# Side-chain swaps in a nanobody against SdhE

The target is the FAD assembly factor SdhE from Alphaproteobacteria.

Target sequence: MTVIPDSPDVVLRPKQKAVLFRAMRRTMSEVERIMQRFIAQELVHMDDVACDRFSELLNQSDADLWDWLTGIKTPPVSVNREDLHRLERYRRE

Starting nanobody, numbered sequentially rather than by an antibody scheme: QVQLQESGGGSVQAGGSLKLSCAASGRTSSIVMMGWFRQAPGQDREFVATIFRDGDKIYADSVKGRFTISRDNAKNTGYLQMNSLKPEDTAVYYCAALVLRRGGPSSAPFYWGQGTQVTVSS

Predicted complex (target, then binder):
């Protein structure tokens, strides 16, 4: 048996924990799936500036996020469109 | 890759205590946090508590001061001590683990237990 060290491969910074906390508190299955894929692919590489932007975006309701990601509603100008496009990538298989 | 097994659920009267356990097996070195969620019939799943590998803890407001999350790294087991239980704490409690690696996995990073029922009678 190879003894794997107890040290984790990843140690999250406080702002990464904040993004994670917001991402994992979703109530819509479709949004939850997007967040799980986003976390798996992006969280470990995010710097603090990106974390701050995404924490603010993820404070939005699941209904609003879903409507914007699907194009049912136009997002307000205060919402960063590039960040929305990053999330939309994970909407499709 | 990671399996979670919950235990410790049951029935108690209001004011009582229960301790839930979540034993993790498999590639546990990749777990960055373990946590608990709960779901009552007809309700959305609700966050309860999480503990990060570095020991940071987060609690839902509804359980602060009554619930304590902890972990035993040697046993790869998380615990949720639930004191001063109320009927509104009645739910199925799910253990969850988040797995992240620097190489970026292509699969879903969350693993869930099967759930354990907690019933609090008035």
């Amino acid at each position: 048996m190879t003894v794997i060290p107890d040290s984790p491969d990843v140690v999250l910074r406080p702002k990464q924990k904040a993004v994670l906390f917001r991402a994992m508190r979703r109530t819509m299955s479709e949004v939850e799936r997007i967040m799980q894929r986003f976390i798996a692919q992006e969280l470990v590489h995010m710097d603090d500036v990106a974390c701050d932007r995404f924490s603010e975006l993820l404070n939005q309701s699941d209904a609003d996020l879903w409507d914007w990601l699907t194009g049912i509603k136009t997002p307000p100008v205060s919402v960063n469109r590039e960040d929305l496009h990053r999330l939309e990538r994970y909407r499709r298989e | 890759q990671v399996q979670l097994q919950e235990s410790g659920g049951g029935s108690v009267q209001a004011g009582g205590s229960l301790k839930l356990s979540c034993a993790a097996s498999g590639r546990t070195s990749s777990i960055v946090m373990m946590g608990w969620f709960r779901q009552a019939p007809g309700q959305d799943r609700e966050f309860v508590a999480t503990i990060f590998r570095d020991g940071d803890k987060i609690y839902a407001d509804s359980v602060k001061g009554r619930f304590t999350i902890s972990r035993d790294n040697a046993k790869n087991t998380g615990y949720l001590q639930m004191n001063s239980l109320k009927p509104e704490d009645t739910a199925v409690y799910y253990c969850a683990a988040l797995v992240l690696r620097r190489g970026g996995p292509s699969s879903a990073p969350f693993y869930w237990g099967q759930g354990t029922q907690v019933t609090v009678s008035s």

All structures here are predicted, and every binding outcome is computed from them rather than measured.

## F52→Q/D54→Q

The starting nanobody is our baseline until a design improves on it. In its CDR2, F52 rests against target K17, and D54 forms a salt bridge with the same lysine. Compared with the baseline, the design carrying F52→Q/D54→Q shows a large loss of predicted affinity.

No reliable pose emerges. Glutamine supplies neither a ring nor a negative charge, so either swap could be responsible.

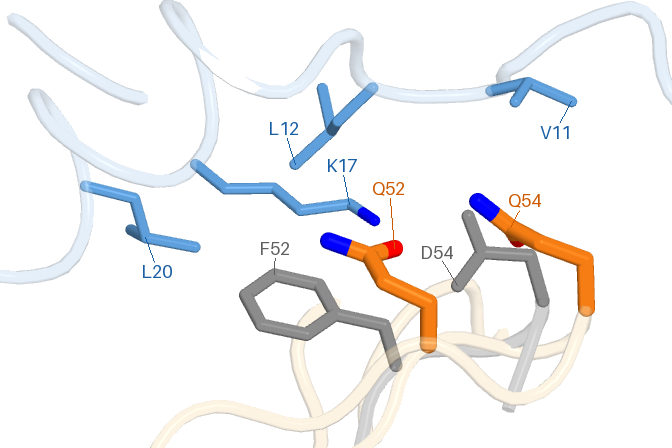
F52→Q/D54→Q, with old side chains in gray, new ones in orange, and target V11, L12, K17 and L20 in blue. These views use one predicted model apiece and draw its polar contacts as dashes; the text goes by what most predictions agree on, which may be fewer bonds.

## P109→F

P109 in CDR3 lies against Q36 and A40 on a target helix. The predicted effect of P109→F on binding is negative.

The phenylalanine finds no stable partner. Binder A108 gains a backbone hydrogen bond to target A40, while binder L100 loses target I39. The ring is probably too bulky to sit where proline does.

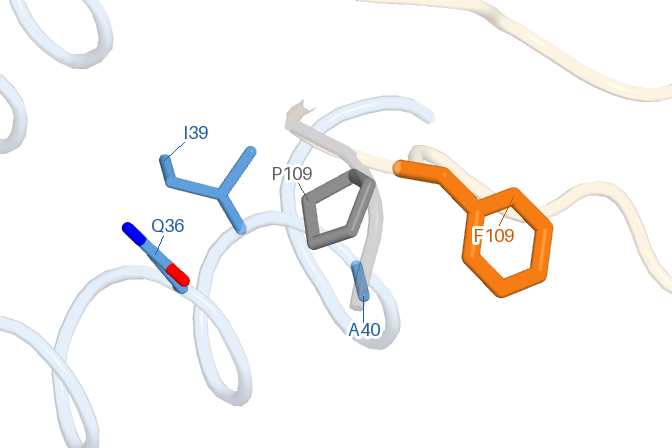
P109→F beside target Q36, I39 and A40.

## S29→T/S106→M

S29 in CDR1 grazes target P8 and D9, and S106 in CDR3 has no consistent contact. S29→T/S106→M appears inconsequential for predicted binding.

T29 only brushes target D9, and M106 target Q41, so presumably neither buries enough surface to matter.

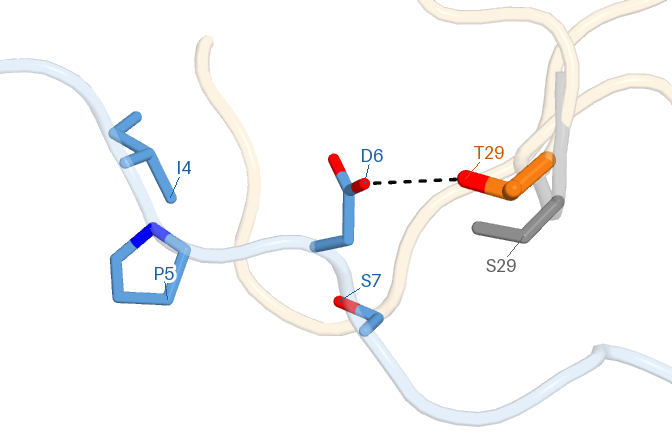
S29→T near target I4, P5, D6 and S7.

## S29→T/F52→H

The same swap at peripheral S29 now accompanies histidine in place of F52, the ring against target K17. Once S29→T/F52→H is made, the binder is expected to grip more loosely than the baseline.

T29 meets target D6 and S7, and H52 touches target K17 and F21. However, binder V32, D44 and F47 lose target V10, T27 and F21, respectively. I suspect the smaller, more polar ring, since T29 is tolerated in the previous design, but neither swap is tested alone.

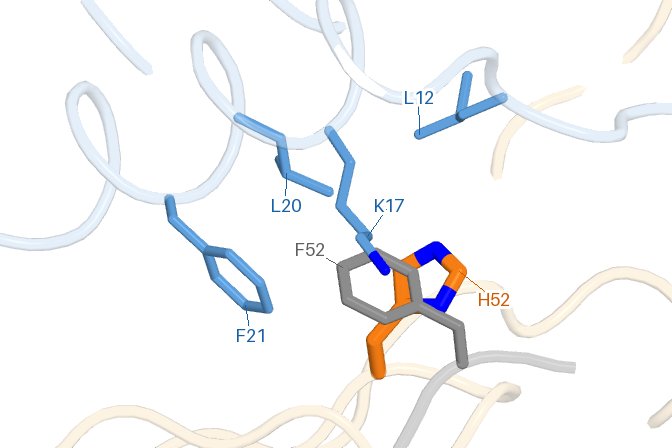
F52→H among target L12, K17, L20 and F21.

## R101→V/P109→A

In CDR3, R101 skims target V10, while P109 sits on target Q36 and A40. The design bearing R101→V/P109→A performs like the baseline in the prediction.

V101 makes no lasting contact, and A109 just reaches target A40. The pose shifts, trading contacts: binder R53 gains target V10, for example, while binder F110 loses target M24. Proline thus seems dispensable, which fits bulk being the trouble with F109.

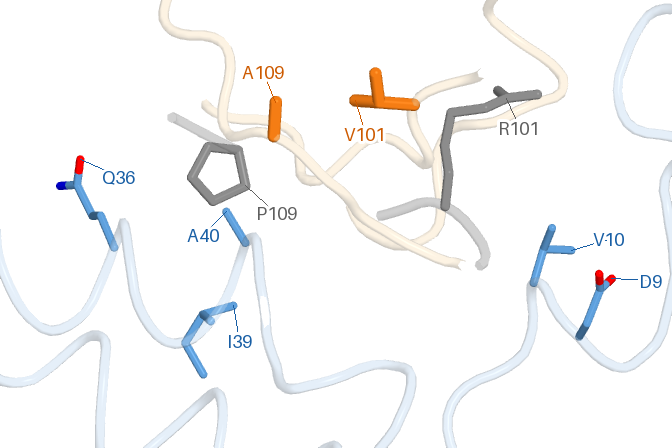
R101→V/P109→A with target D9, V10, Q36, I39 and A40.

## D56→V/L100→Y

D56 in CDR2 pairs with target K17, and L100 in CDR3 occupies a hydrophobic patch of target V10, L12, I39 and V44. Relative to the baseline, D56→V/L100→Y brings a steep drop in computed affinity.

The pose is too uncertain to read. Losing the salt bridge is a plausible cause, though the larger tyrosine could also contribute.

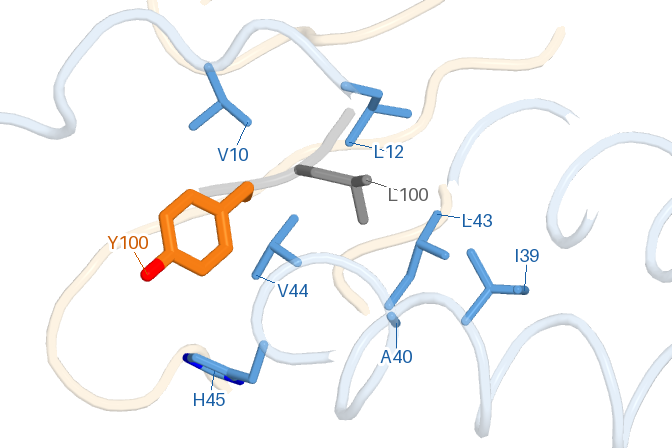
L100→Y with target V10, L12, I39 and V44 among its neighbours.

## D54→A/R101→K

Binder D54 is salt-bridged to target K17, whereas R101 has only a glancing contact with target V10. The modelled effect of D54→A/R101→K on binding is strongly negative.

There is no trustworthy pose. Lysine keeps the charge at a position that has tolerated valine, so the missing carboxylate is the likelier explanation, although that is an inference.

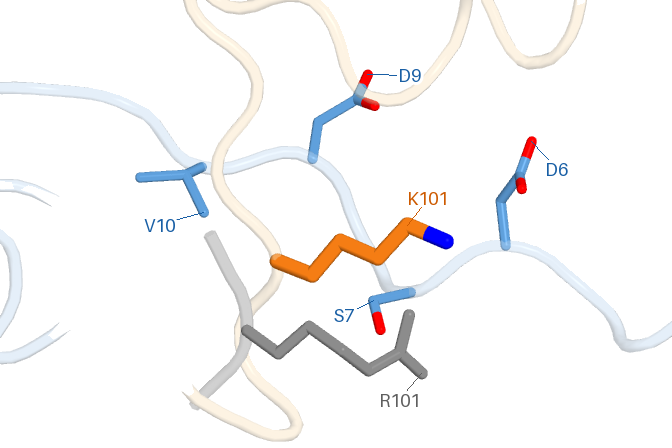
R101→K near target D6, S7, D9 and V10.

## F52→Q/G104→M

Binder F52 leans on target K17, and G104 in CDR3 has no regular partner. F52→Q/G104→M appears highly detrimental to predicted binding.

The nanobody cannot be placed with confidence. Removing the ring may cost packing, but replacing a glycine could also distort CDR3.

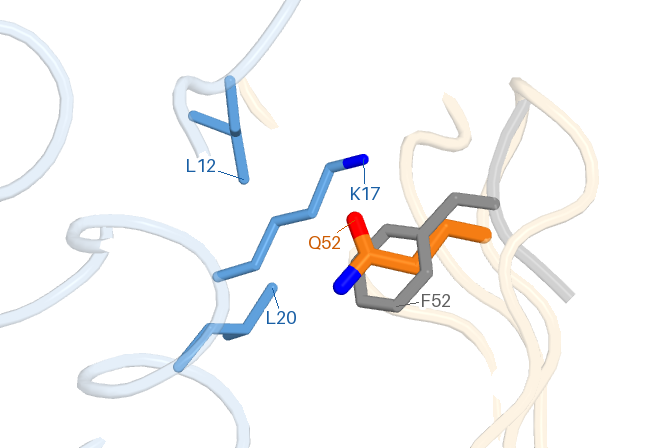
F52→Q beside target L12, K17 and L20.

## S30→R/F52→A

S30 in CDR1 makes no persistent contact, while F52 lies against target K17. With S30→R/F52→A, the binder is predicted to hold the target far more loosely than the baseline does.

Again no dependable pose results. Every design replacing F52 has fared worse, which suggests its hydrophobic ring matters, although each includes another swap.

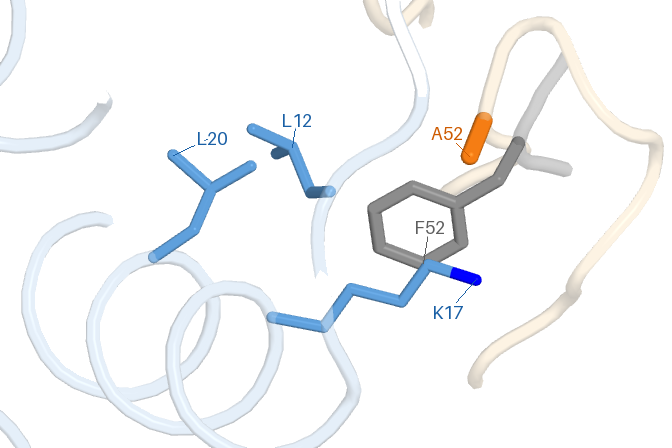
F52→A beside target L12, K17 and L20.

## I58→M

I58 in CDR2 contacts target F21. The design bearing I58→M outperforms the baseline in predicted binding and replaces it.

M58 keeps F21 and also reaches target K17. Binder F52 gains target L12, while binder L100 loses target I39. The longer, unbranched methionine can probably lie along both the aromatic ring and the lysine's aliphatic stem.

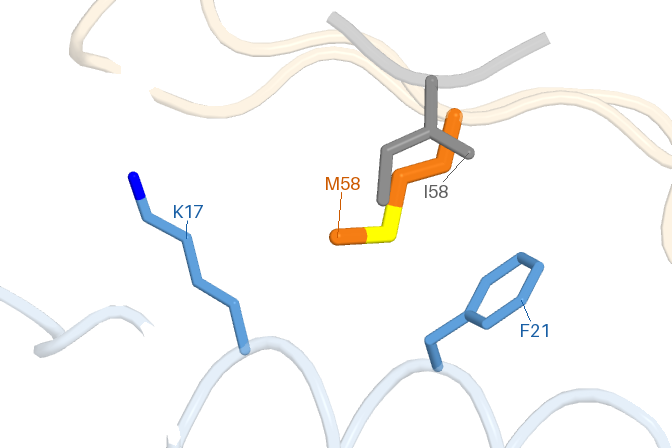
I58→M with target K17 and F21.

## Y59→W

Next along CDR2, Y59 makes only slight contact with target F21. Against the baseline, which now carries M58, Y59→W shows essentially no change in predicted affinity.

Tryptophan engages F21 no better, so the position seems too peripheral for a larger ring to help.

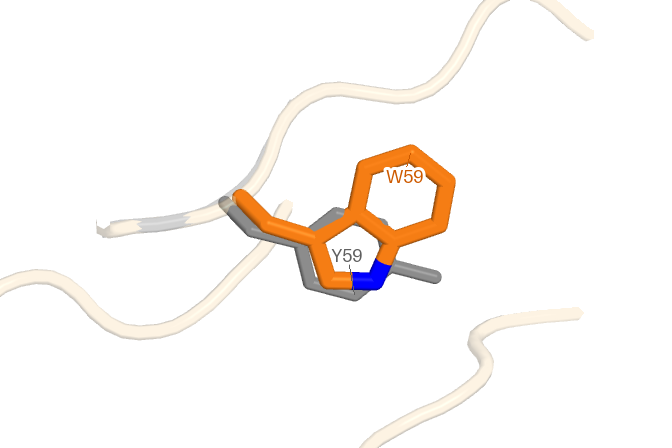
Y59→W, with no target residue near enough to draw.

## S29→R

In this baseline, S29 in CDR1 just brushes target D9. The computed effect of S29→R on binding is neutral.

Arginine does form a salt bridge with D9. On a target loop that is probably exposed and mobile, the pairing may only repay the cost of desolvating and ordering the side chains.

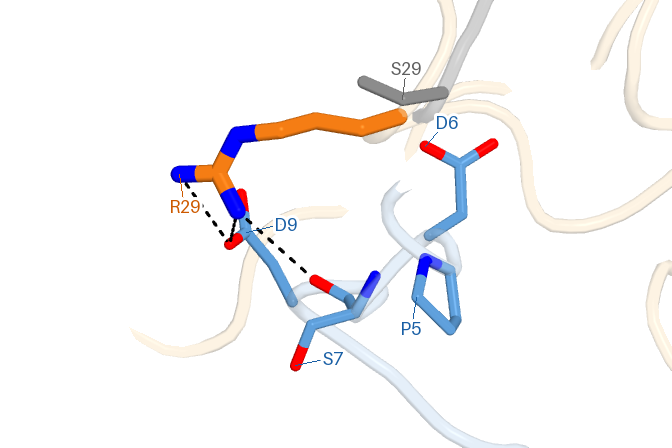
S29→R near target P5, D6, S7 and D9.

## L100→F/F110→W

In CDR3, L100 now touches target V10 and V44, and F110 touches target Q36. L100→F/F110→W appears beneficial to predicted binding, and both swaps join M58 in the baseline.

F100 keeps leucine's partners and adds target H45. W110 spreads over target L20, Q36 and I39 and hydrogen-bonds to the Q36 backbone. The pose shifts, and the backbone of binder S106 gains a hydrogen bond to H45, while binder L98 loses target L20. Larger aromatics probably fill this surface better, and the indole offers a donor that phenylalanine lacks, but the credit belongs to the pair.

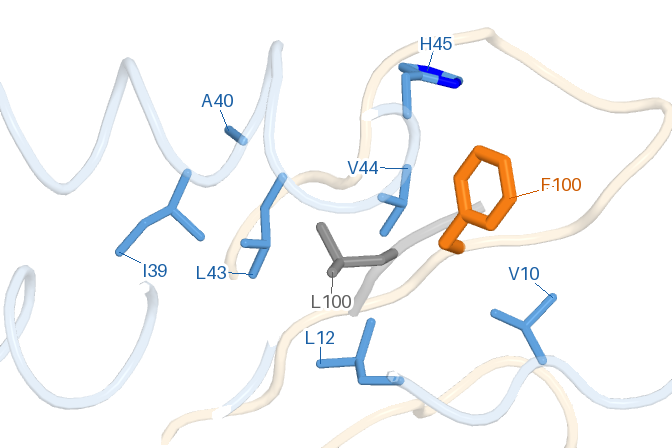
L100→F with surrounding target residues, including V10, V44 and H45.

## S106→P/A108→L

These CDR3 residues hydrogen-bond through their backbones, S106 to target H45 and A108 to the backbone of target A40. Once S106→P/A108→L is made, the binder is expected to grip more tightly, and this design becomes the baseline.

Both hydrogen bonds survive. P106 now also rests on H45, which binder F100 releases, and L108 covers target L43 and V44. The pair likely adds nonpolar contact where the backbone is already anchored, and proline may stiffen the loop.

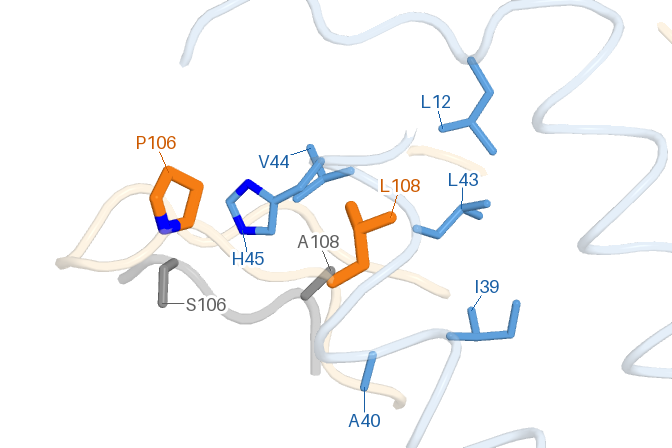
S106→P/A108→L facing target A40, L43, V44 and H45.

## L98→V

L98 in CDR3 sits against target L20 and I39 in this baseline. The design bearing L98→V falls far short of the baseline in predicted binding.

V98 keeps L20 but exchanges I39 for target M24. The pose shifts, and although binder F100 gains target I39 and L43, binder V32 loses target V10 and L12, and binder D44 loses its hydrogen bond to target S29. The shorter, β-branched valine apparently cannot span the same gap, so the nanobody settles less favorably.

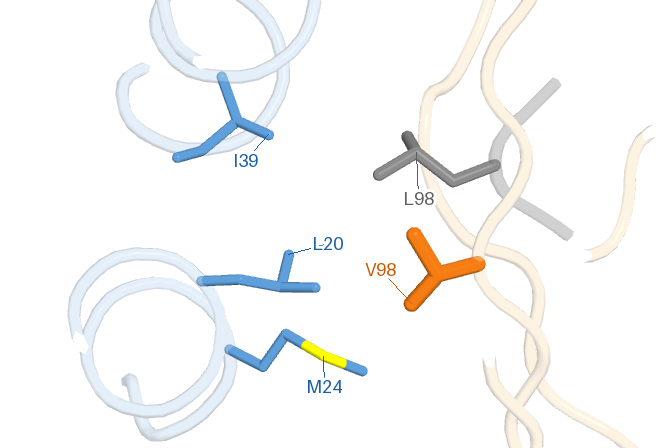
L98→V among target L20, M24 and I39.

## F100→Y

F100 in CDR3 contacts target V10 and V44. Compared with the baseline, the design carrying F100→Y shows about the same predicted affinity, and phenylalanine stays.

Tyrosine touches the same valines, so the ring seems to do the work. That points toward D56→V as the problem in D56→V/L100→Y, though the background there differs.

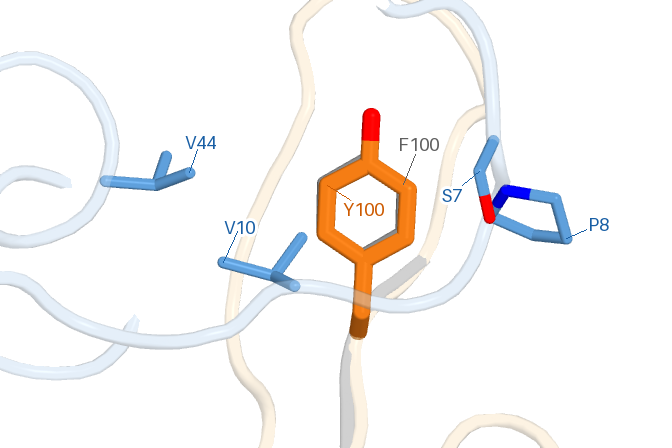
F100→Y near target S7, P8, V10 and V44.

## The resulting design: I58→M/L100→F/S106→P/A108→L/F110→W

The best design has a confidently modelled interface and is predicted to bind far better than the starting nanobody.

Final sequence: QVQLQESGGGSVQAGGSLKLSCAASGRTSSIVMMGWFRQAPGQDREFVATIFRDGDKMYADSVKGRFTISRDNAKNTGYLQMNSLKPEDTAVYYCAALVFRRGGPPSLPWYWGQGTQVTVSS

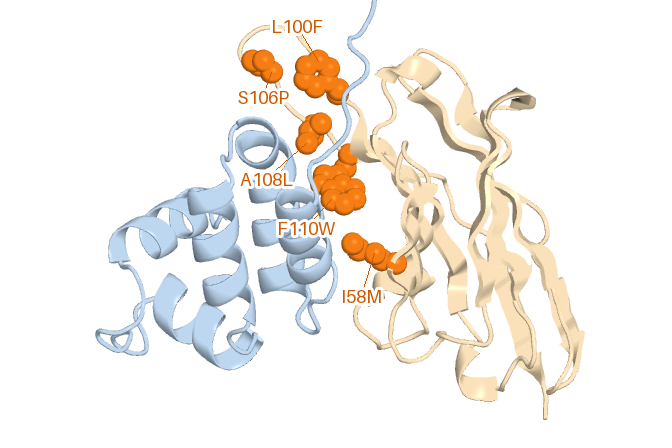
The whole final complex, with the target pale blue, the binder pale orange and the swapped side chains as orange spheres.

## What SdhE wants from a binder

Around target K17 and F21, the predictions favor a CDR2 combining negative charge with hydrophobic packing: aspartates at 54 and 56, phenylalanine at 52 and methionine at 58. Of these, only M58 is supported by a single swap. Framework F37 and F47 against target M24, and R45 paired with target E32, also form part of the interface but are untested.

Across target V10, L20 and the helix from Q36 to H45, the predictions favor a hydrophobic CDR3 secured by hydrogen bonds involving the backbone. That means leucine at 98, phenylalanine or tyrosine at 100 together with tryptophan at 110, and proline at 106 together with leucine at 108.

They disfavor shortening binder L98 to valine, placing a bulky ring at 109, and designs that strip the ring or carboxylates from around target K17. Extra charge or bulk at the rim, as at binder positions 29 and 59, brings no predicted gain.